The target is a YdbL family protein from Entomomonas.

Target sequence: MNLRKAITMSLLAATLSLPVAAMNLNEAMSALGQAKASGQVGEMANGYLGIVKNEGNAAVITQLINDARKKEYQNLAKKNGITLNDVEVMAGQKAQEKTPAGQYINVGGKWQKK

Starting nanobody, numbered sequentially along the chain: QVQLQESGGGLVQAGGSLRLSCAASGYIRSIAKRGWYRQAPGKEREFVAAIYISGRIKYADSVKGRFTISRDNAKNTVYLQMNSLKPEDTAVYYCAALVWDAEITRYWGQGTQVTVSS

Predicted complex (target, then binder):
């Protein structure tokens, strides 16, 4: 096997280890509206997204947005002299109240359409 | 903006009871947490009790079992029932609200004096 053929096979094998970061936060934020509208994700009472139907990019969108939300909630808690849990409960109330008709919220552990 | 008005303070003998009220008015749609704080002369303002929009309640250790926070959502009013009062409960009691609309904002009432005589 010549050196060029071995290098090509190594590059192909390296492409089999594609990183999980195929979507970044900006892409998740852009996709969130459609993921909510299609019933894939919804708003939980604790201020985080949950998966309603695990299709397409629902899981990766949820993870990226929730990680970003947690960092934001931590900063808001520190800035305002309140607990992280205070911010999470307040954010959950606000997010569920703002959810349009036909999109999902979790109430008492159950998904329901607004 | 939210306005808070306390009432129900006064002079009471040790072992007695008082009930404080805090009426909220103005833009009250986004109130997420209501609470009571107190400040004795020469001391910093300290937490007493809070009730969240969810109904979750928290008390300072010094008042647990003696004080009860409650609410009447139809009147936009929270209450503090204070039983078994002690001279060390003497303070100005402030109502507070946390509101989250565009930003998180804390609003305070003007305060009501509670004096517990021995």
């Amino acid at each position: 096997m010549n050196l060029r053929k071995a290098i090509t096979m190594s590059l192909l094998a390296a492409t089999l280890s594609l990183p999980v970061a195929a979507m970044n936060l900006n892409e998740a934020m852009s996709a969130l509206g459609q993921a909510k509208a299609s019933g894939q994700v919804g708003e939980m009472a604790n201020g985080y997204l949950g998966i309603v139907k695990n299709e397409g990019n629902a899981a990766v969108i949820t993870q990226l947005i929730n990680d970003a939300r947690k960092k934001e909630y931590q900063n808001l808690a520190k800035k305002n002299g309140i607990t992280l849990n205070d911010v999470e409960v307040m954010a959950g109330q606000k997010a569920q109240e703002k959810t349009p008709a036909g999109q999902y919220i979790n109430v008492g552990g159950k998904w329901q359409k607004k | 903006q939210v306005q808070l008005q306390e009432s129900g303070g006064g002079l009471v003998q040790a072992g007695g009871s008082l009930r404080l009220s805090c009426a909220a008015s103005g833009y009250i749609r986004s109130i997420a947490k209501r609470g009571w704080y107190r400040q004795a002369p020469g001391k910093e303002r300290e937490f007493v009790a809070a009730i969240y929009i969810s109904g979750r309640i928290k008390y300072a250790d010094s008042v647990k079992g003696r004080f009860t926070i409650s609410r009447d959502n139809a009147k936009n009013t929270v209450y503090l029932q204070m039983n078994s009062l002690k001279p060390e409960d003497t303070a100005v009691y402030y109502c507070a609200a946390l509101v989250w609309d565009a930003e998180i904002t804390r609003y305070w009432g003007q305060g009501t004096q509670v004096t517990v005589s021995s």

All structures and binding changes here come from a computational model, not from measurement.

## Step 1

Problem: The binder takes arginine 29 to lysine, tyrosine 52 to phenylalanine and isoleucine 104 to arginine. Is predicted binding tighter, looser or the same?

Solution: Looser. Originally, Arg29 forms a salt bridge with target Glu97, Tyr52 hydrogen-bonds to target Asp86, and Ile104 lies against target Asn80, Ile82 and Met90. The variant cannot be placed reliably, but losing the hydroxyl or putting charge on a greasy patch could hurt.

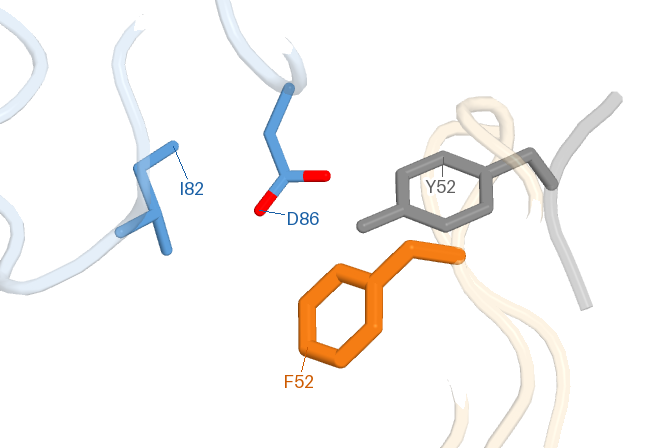
Tyrosine 52 to phenylalanine, with the old side chain gray, the new one orange, and target Ile82 and Asp86 blue. In every panel, a dashed line is a polar contact in that particular model; the discussion ignores those that don't recur across predictions.

## Step 2

Problem: Are alanine 32 to glutamate and tyrosine 52 to isoleucine worth making in the binder?

Solution: Probably not; binding is predicted to fall. Ala32 touches target Met90, an unpromising partner for a carboxylate, and isoleucine cannot reproduce tyrosine's hydrogen bond. Either mutation may be responsible.

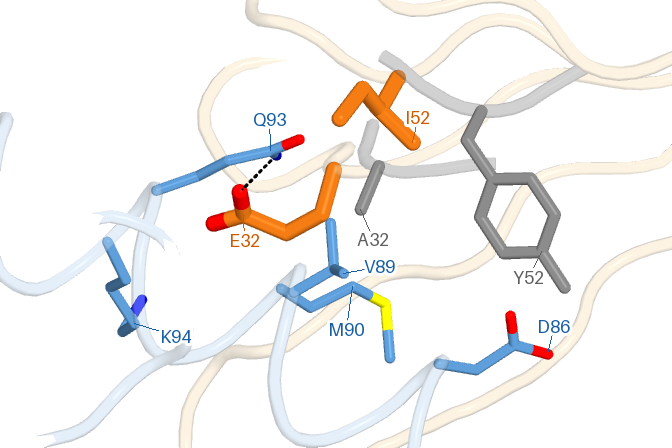
Tyrosine 52 to isoleucine and alanine 32 to glutamate, with target Asp86 and Met90.

## Step 3

Problem: Do alanine 32 to threonine, lysine 33 to phenylalanine and leucine 98 to glutamate leave the nanobody's binding unchanged?

Solution: No, computed binding goes down. The mutations remove Lys33's salt bridge to target Asp86 and put an acid where Leu98 meets target Ile82. Both look costly, though the new arrangement is uncertain.

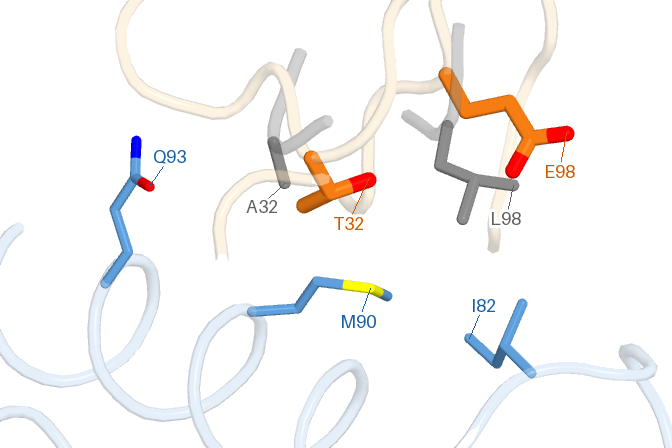
Alanine 32 to threonine and leucine 98 to glutamate, with target Ile82 and Met90.

## Step 4

Problem: If we mutate binder tyrosine 52 to leucine, valine 99 to isoleucine and isoleucine 104 to threonine, do we lose affinity?

Solution: Yes, predicted affinity falls. Val99 has no stable target partner, so suspicion falls on losing Tyr52's hydrogen bond or Ile104's hydrophobic bulk.

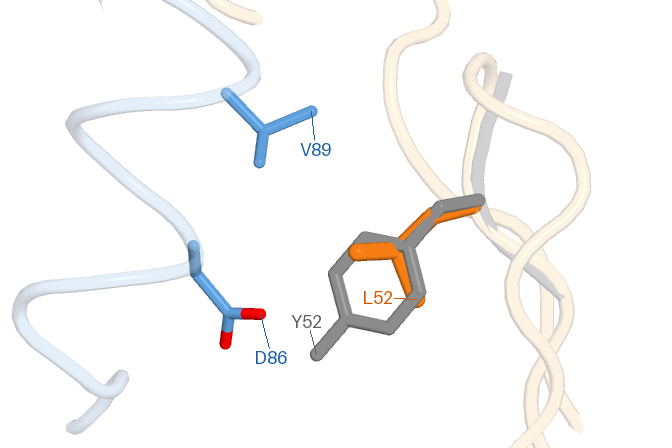
Tyrosine 52 to leucine, overlaid on the earlier pose, with target Asp86 and Val89.

## Step 5

Problem: How would you characterise the effect of binder tyrosine 52 to tryptophan, isoleucine 53 to alanine and tryptophan 100 to glutamate?

Solution: Unfavourable: modelled binding suffers. Ile53 only grazes target Gln93, but Trp100 nestles among target Leu76, Val87, Met90, Ala91 and Lys94. Glutamate probably suits that largely nonpolar pocket poorly, although its effect is not isolated.

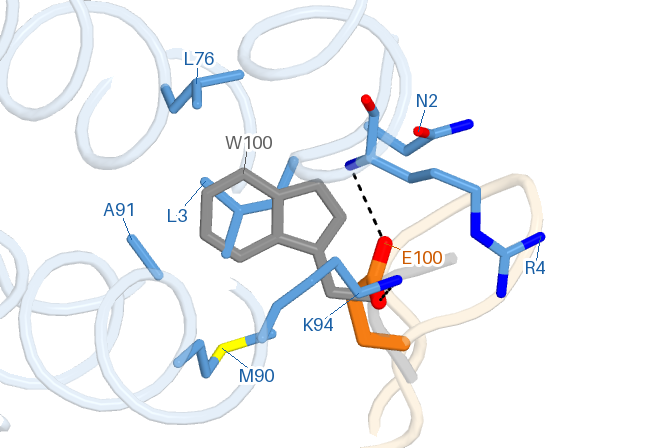
Tryptophan 100 to glutamate, with target Leu76, Met90, Ala91 and Lys94.

## Step 6

Problem: With valine 99 to tyrosine and tryptophan 100 to tyrosine, does the binder hold on more tightly?

Solution: Seemingly not; its predicted grip loosens. A single ring may underfill Trp100's pocket, or the larger residue 99 may disturb the CDR3 loop.

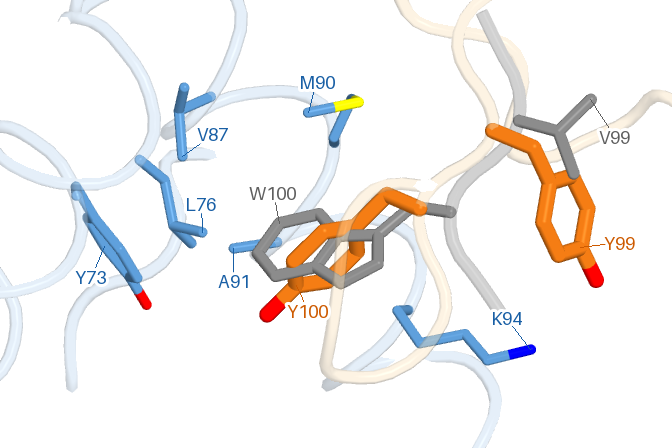
Tryptophan 100 and valine 99, each to tyrosine, with target Leu76, Val87 and Met90.

## Step 7

Problem: What is your verdict on binder arginine 29 to serine with tyrosine 52 to histidine: tighter, looser or the same?

Solution: Looser, by prediction. Serine cannot keep the salt bridge to target Glu97, and histidine may meet target Asp86 differently. No dependable structure settles which matters.

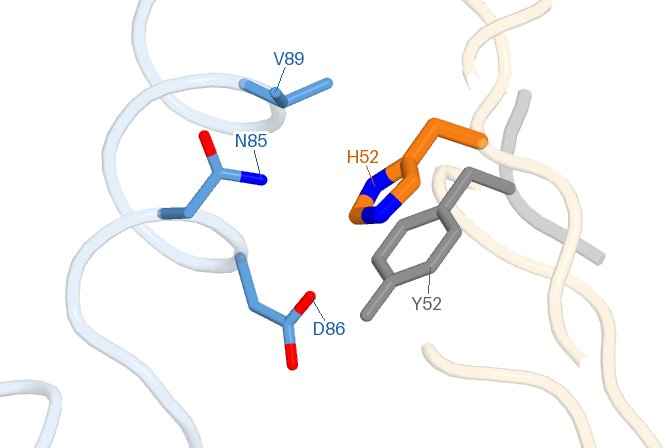
Tyrosine 52 to histidine, with target Asn85, Asp86 and Val89.

## Step 8

Problem: Is alanine 32 to leucine worth making in the binder?

Solution: Probably, yes; a gain in binding is predicted. Alanine touches only target Met90, while leucine also reaches Ile82, plausibly covering more hydrophobic surface. The binder shifts: its Ser30 and Ile53 now meet Met90, and its Arg56 forms a salt bridge with target Asp86. This variant replaces the start as the running best.

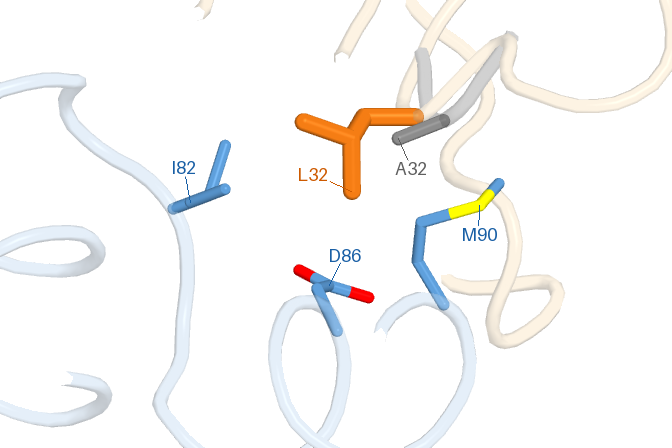
Alanine 32 to leucine, the earlier binder overlaid on the variant's pose, with target Ile82, Asp86 and Met90.

## Step 9

Problem: Do arginine 34 to methionine, tyrosine 52 to histidine and serine 54 to threonine leave the nanobody's binding unchanged?

Solution: No, predicted binding drops sharply. In the running best, Tyr52 rests against target Ile82 and Asp86, Ser54 hydrogen-bonds to Asp86, and Arg34 makes no lasting target contact. Losing tyrosine's packing may contribute, but the three effects cannot be separated.

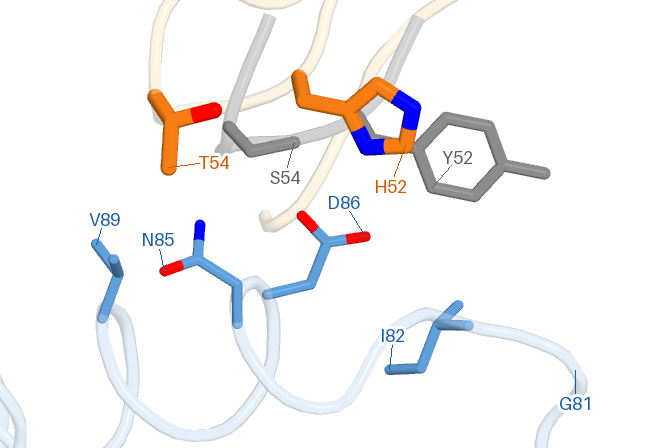
Tyrosine 52 to histidine and serine 54 to threonine, with target Ile82, Asn85 and Asp86.

## Step 10

Problem: If we mutate binder leucine 32 to isoleucine, do we lose affinity?

Solution: No, computed affinity is roughly kept. Both isomers touch target Ile82 and Met90, suggesting that either shape serves, although binder Ser30 loses its Met90 contact. The running best keeps leucine.

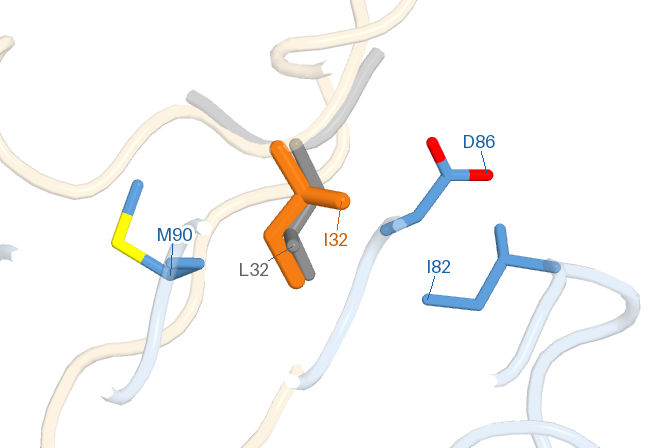
Leucine 32 to isoleucine, with target Ile82, Asp86 and Met90.

## Step 11

Problem: How would you characterise binder tyrosine 52 to arginine?

Solution: Strongly unfavourable: predicted binding suffers badly. Tyrosine lays a broad ring against target Ile82 and Asp86. Arginine might seem a natural partner for the aspartate, yet no convincing complex emerges, perhaps because a flexible, charged chain cannot replace that packing.

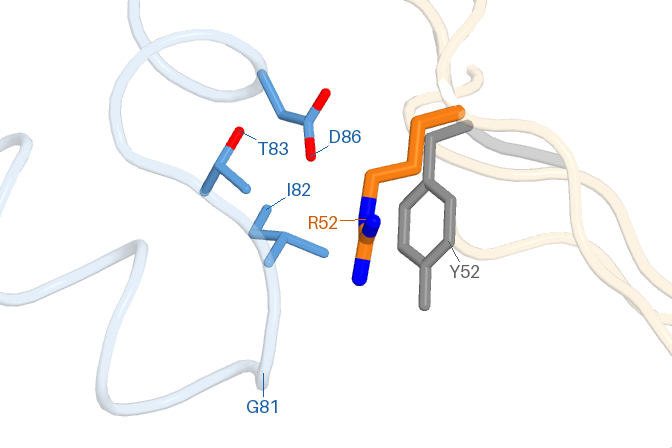
Tyrosine 52 to arginine, with target Ile82, Thr83 and Asp86.

## Step 12

Problem: Does the binder hold on more tightly with isoleucine 53 to arginine?

Solution: Seemingly not; its modelled grip loosens. Ile53 sits against target Asp86, Val89 and Met90. Despite the acid, this patch appears to prefer a compact hydrophobic side chain.

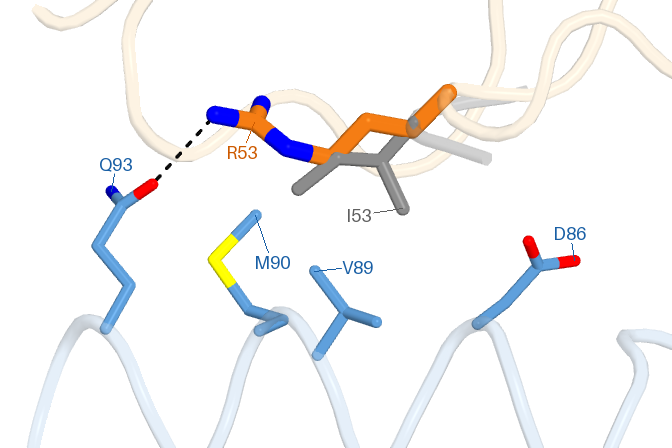
Isoleucine 53 to arginine, with target Asp86, Val89 and Met90.

## Step 13

Problem: Give a verdict on binder serine 54 to threonine with alanine 102 to lysine: tighter, looser or the same?

Solution: Much tighter, the model predicts. Thr54 keeps serine's hydrogen bond to target Asp86 and adds packing against target Asn85 and Asp86, plausibly through its extra methyl group. Residue 102 has no persistent contact before or after, but cannot be ruled out. Both mutations join the running best.

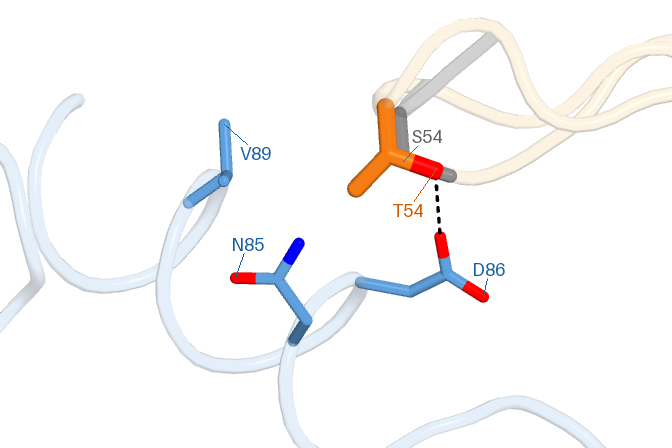
Serine 54 to threonine, with target Asn85, Asp86 and Val89.

## Step 14

Problem: Are tyrosine 52 to arginine, tryptophan 100 to tyrosine and aspartate 101 to leucine worthwhile for the binder?

Solution: Probably not; binding is predicted to fall steeply. Two well-packed rings are replaced, and Arg52 has already proved costly alone. Asp101's hydrogen bond to target Lys94 involves the backbone, so leucine's share is unclear.

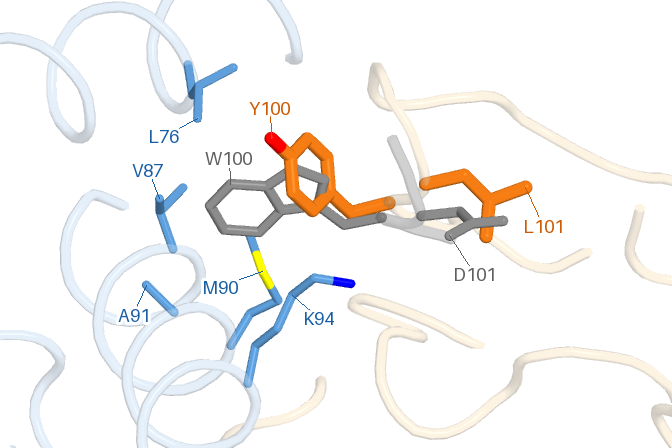
Tryptophan 100 to tyrosine and aspartate 101 to leucine, with target Leu76, Met90 and Lys94.

## Step 15

Problem: Do serine 30 to asparagine, isoleucine 31 to phenylalanine and threonine 105 to glutamate leave the nanobody's binding unchanged?

Solution: No, predicted binding goes up. Asn30 still touches target Met90 and adds hydrogen bonds to target Gln93 and Glu97, a role that suits an amide. Ile31 only brushes Met90, and Phe31 has no stable target contact, nor does either residue at 105. All three enter the running best, with the credit unassigned.

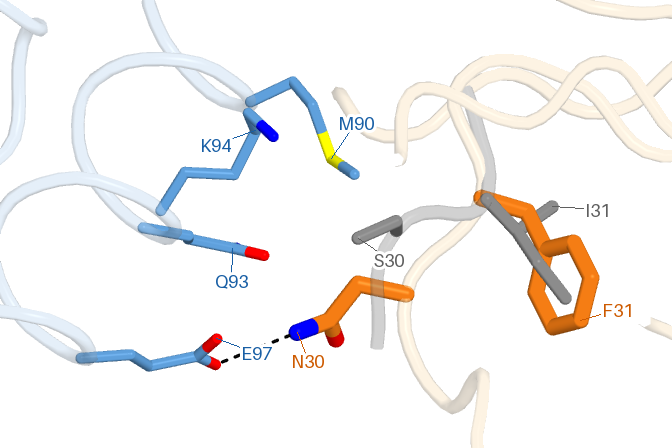
Serine 30 to asparagine and isoleucine 31 to phenylalanine, with target Met90, Gln93 and Glu97.

## Step 16

Problem: If we return binder phenylalanine 31 to isoleucine, do we lose affinity?

Solution: Yes, expected affinity falls. Ile31 again skims target Met90, but binder Asn30 loses its hydrogen bond to target Gln93. Phenylalanine thus seems to help indirectly, perhaps by shaping CDR1.

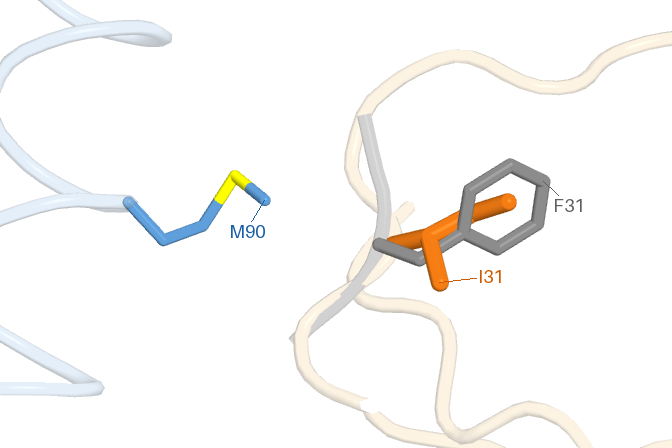
Phenylalanine 31 to isoleucine, with target Met90.

## Step 17

Problem: What is the effect of binder tyrosine 52 to histidine on its own?

Solution: Unfavourable: computed binding suffers. Histidine still touches target Asp86 and gains a hydrogen bond to it, but loses target Ile82, while binder Arg56 loses its salt bridge. The new bond apparently does not repay those losses.

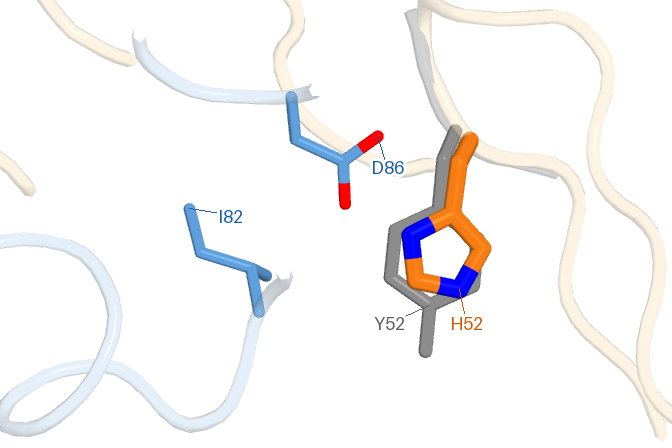
Tyrosine 52 to histidine, with target Ile82 and Asp86.

## Step 18

Problem: With arginine 29 to asparagine and tyrosine 52 to histidine, does the binder hold on more tightly?

Solution: Seemingly not; its predicted grip loosens. Arg29 by now has no regular partner, and Asn29 only grazes target Met90 and Gln93. His52 makes the same trade as before, and Arg56's salt bridge again disappears. Binder Lys33 gains contact with target Ile82, but binder Asn30 and Thr54 lose target Gln93 and Val89, respectively.

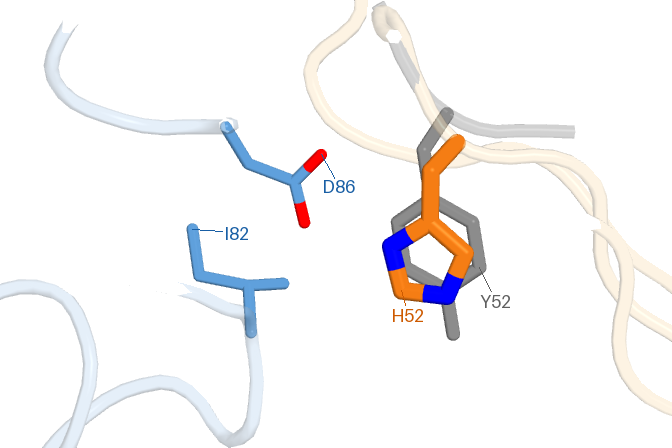
Tyrosine 52 to histidine, beside target Ile82 and Asp86.

## What the target wants

The overall best is the design from step 15, predicted to bind far better than the start.

Final sequence: QVQLQESGGGLVQAGGSLRLSCAASGYIRNFLKRGWYRQAPGKEREFVAAIYITGRIKYADSVKGRFTISRDNAKNTVYLQMNSLKPEDTAVYYCAALVWDKEIERYWGQGTQVTVSS

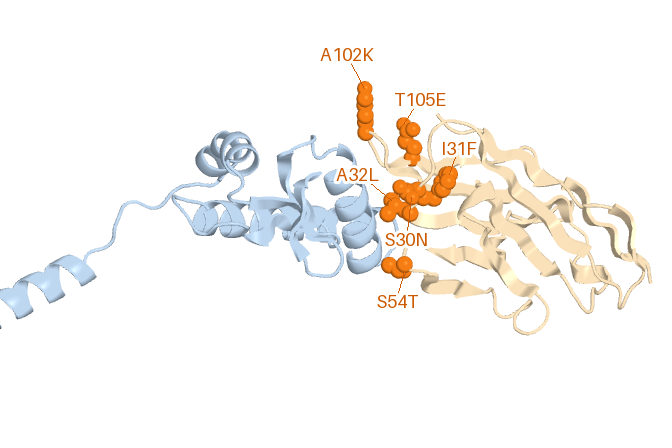
The final complex, target pale blue and binder pale orange, with side chains that differ from the start as orange spheres.

The predictions favour hydrophobic cover for the target's Leu76, Ile82, Val87, Val89 and Met90. The binder supplies it with Trp100 in the pocket, leucine or isoleucine at 32, and Ile53, Leu98 and Ile104. At binder position 52, they favour tyrosine, spanning target Ile82 and Asp86.

Around this core, the favoured design has polar partners: Thr54 and Arg56 for target Asp86, Asn30 for target Gln93 and Glu97, and a backbone hydrogen bond between Asp101 and target Lys94. Binder Phe31 appears to lend indirect support.

The predictions argue against replacing Tyr52 or putting arginine at 53, even with an acid nearby. Less firmly, since these mutations never come alone, they also discourage shrinking Trp100 or placing charge at 32, 98 or 104.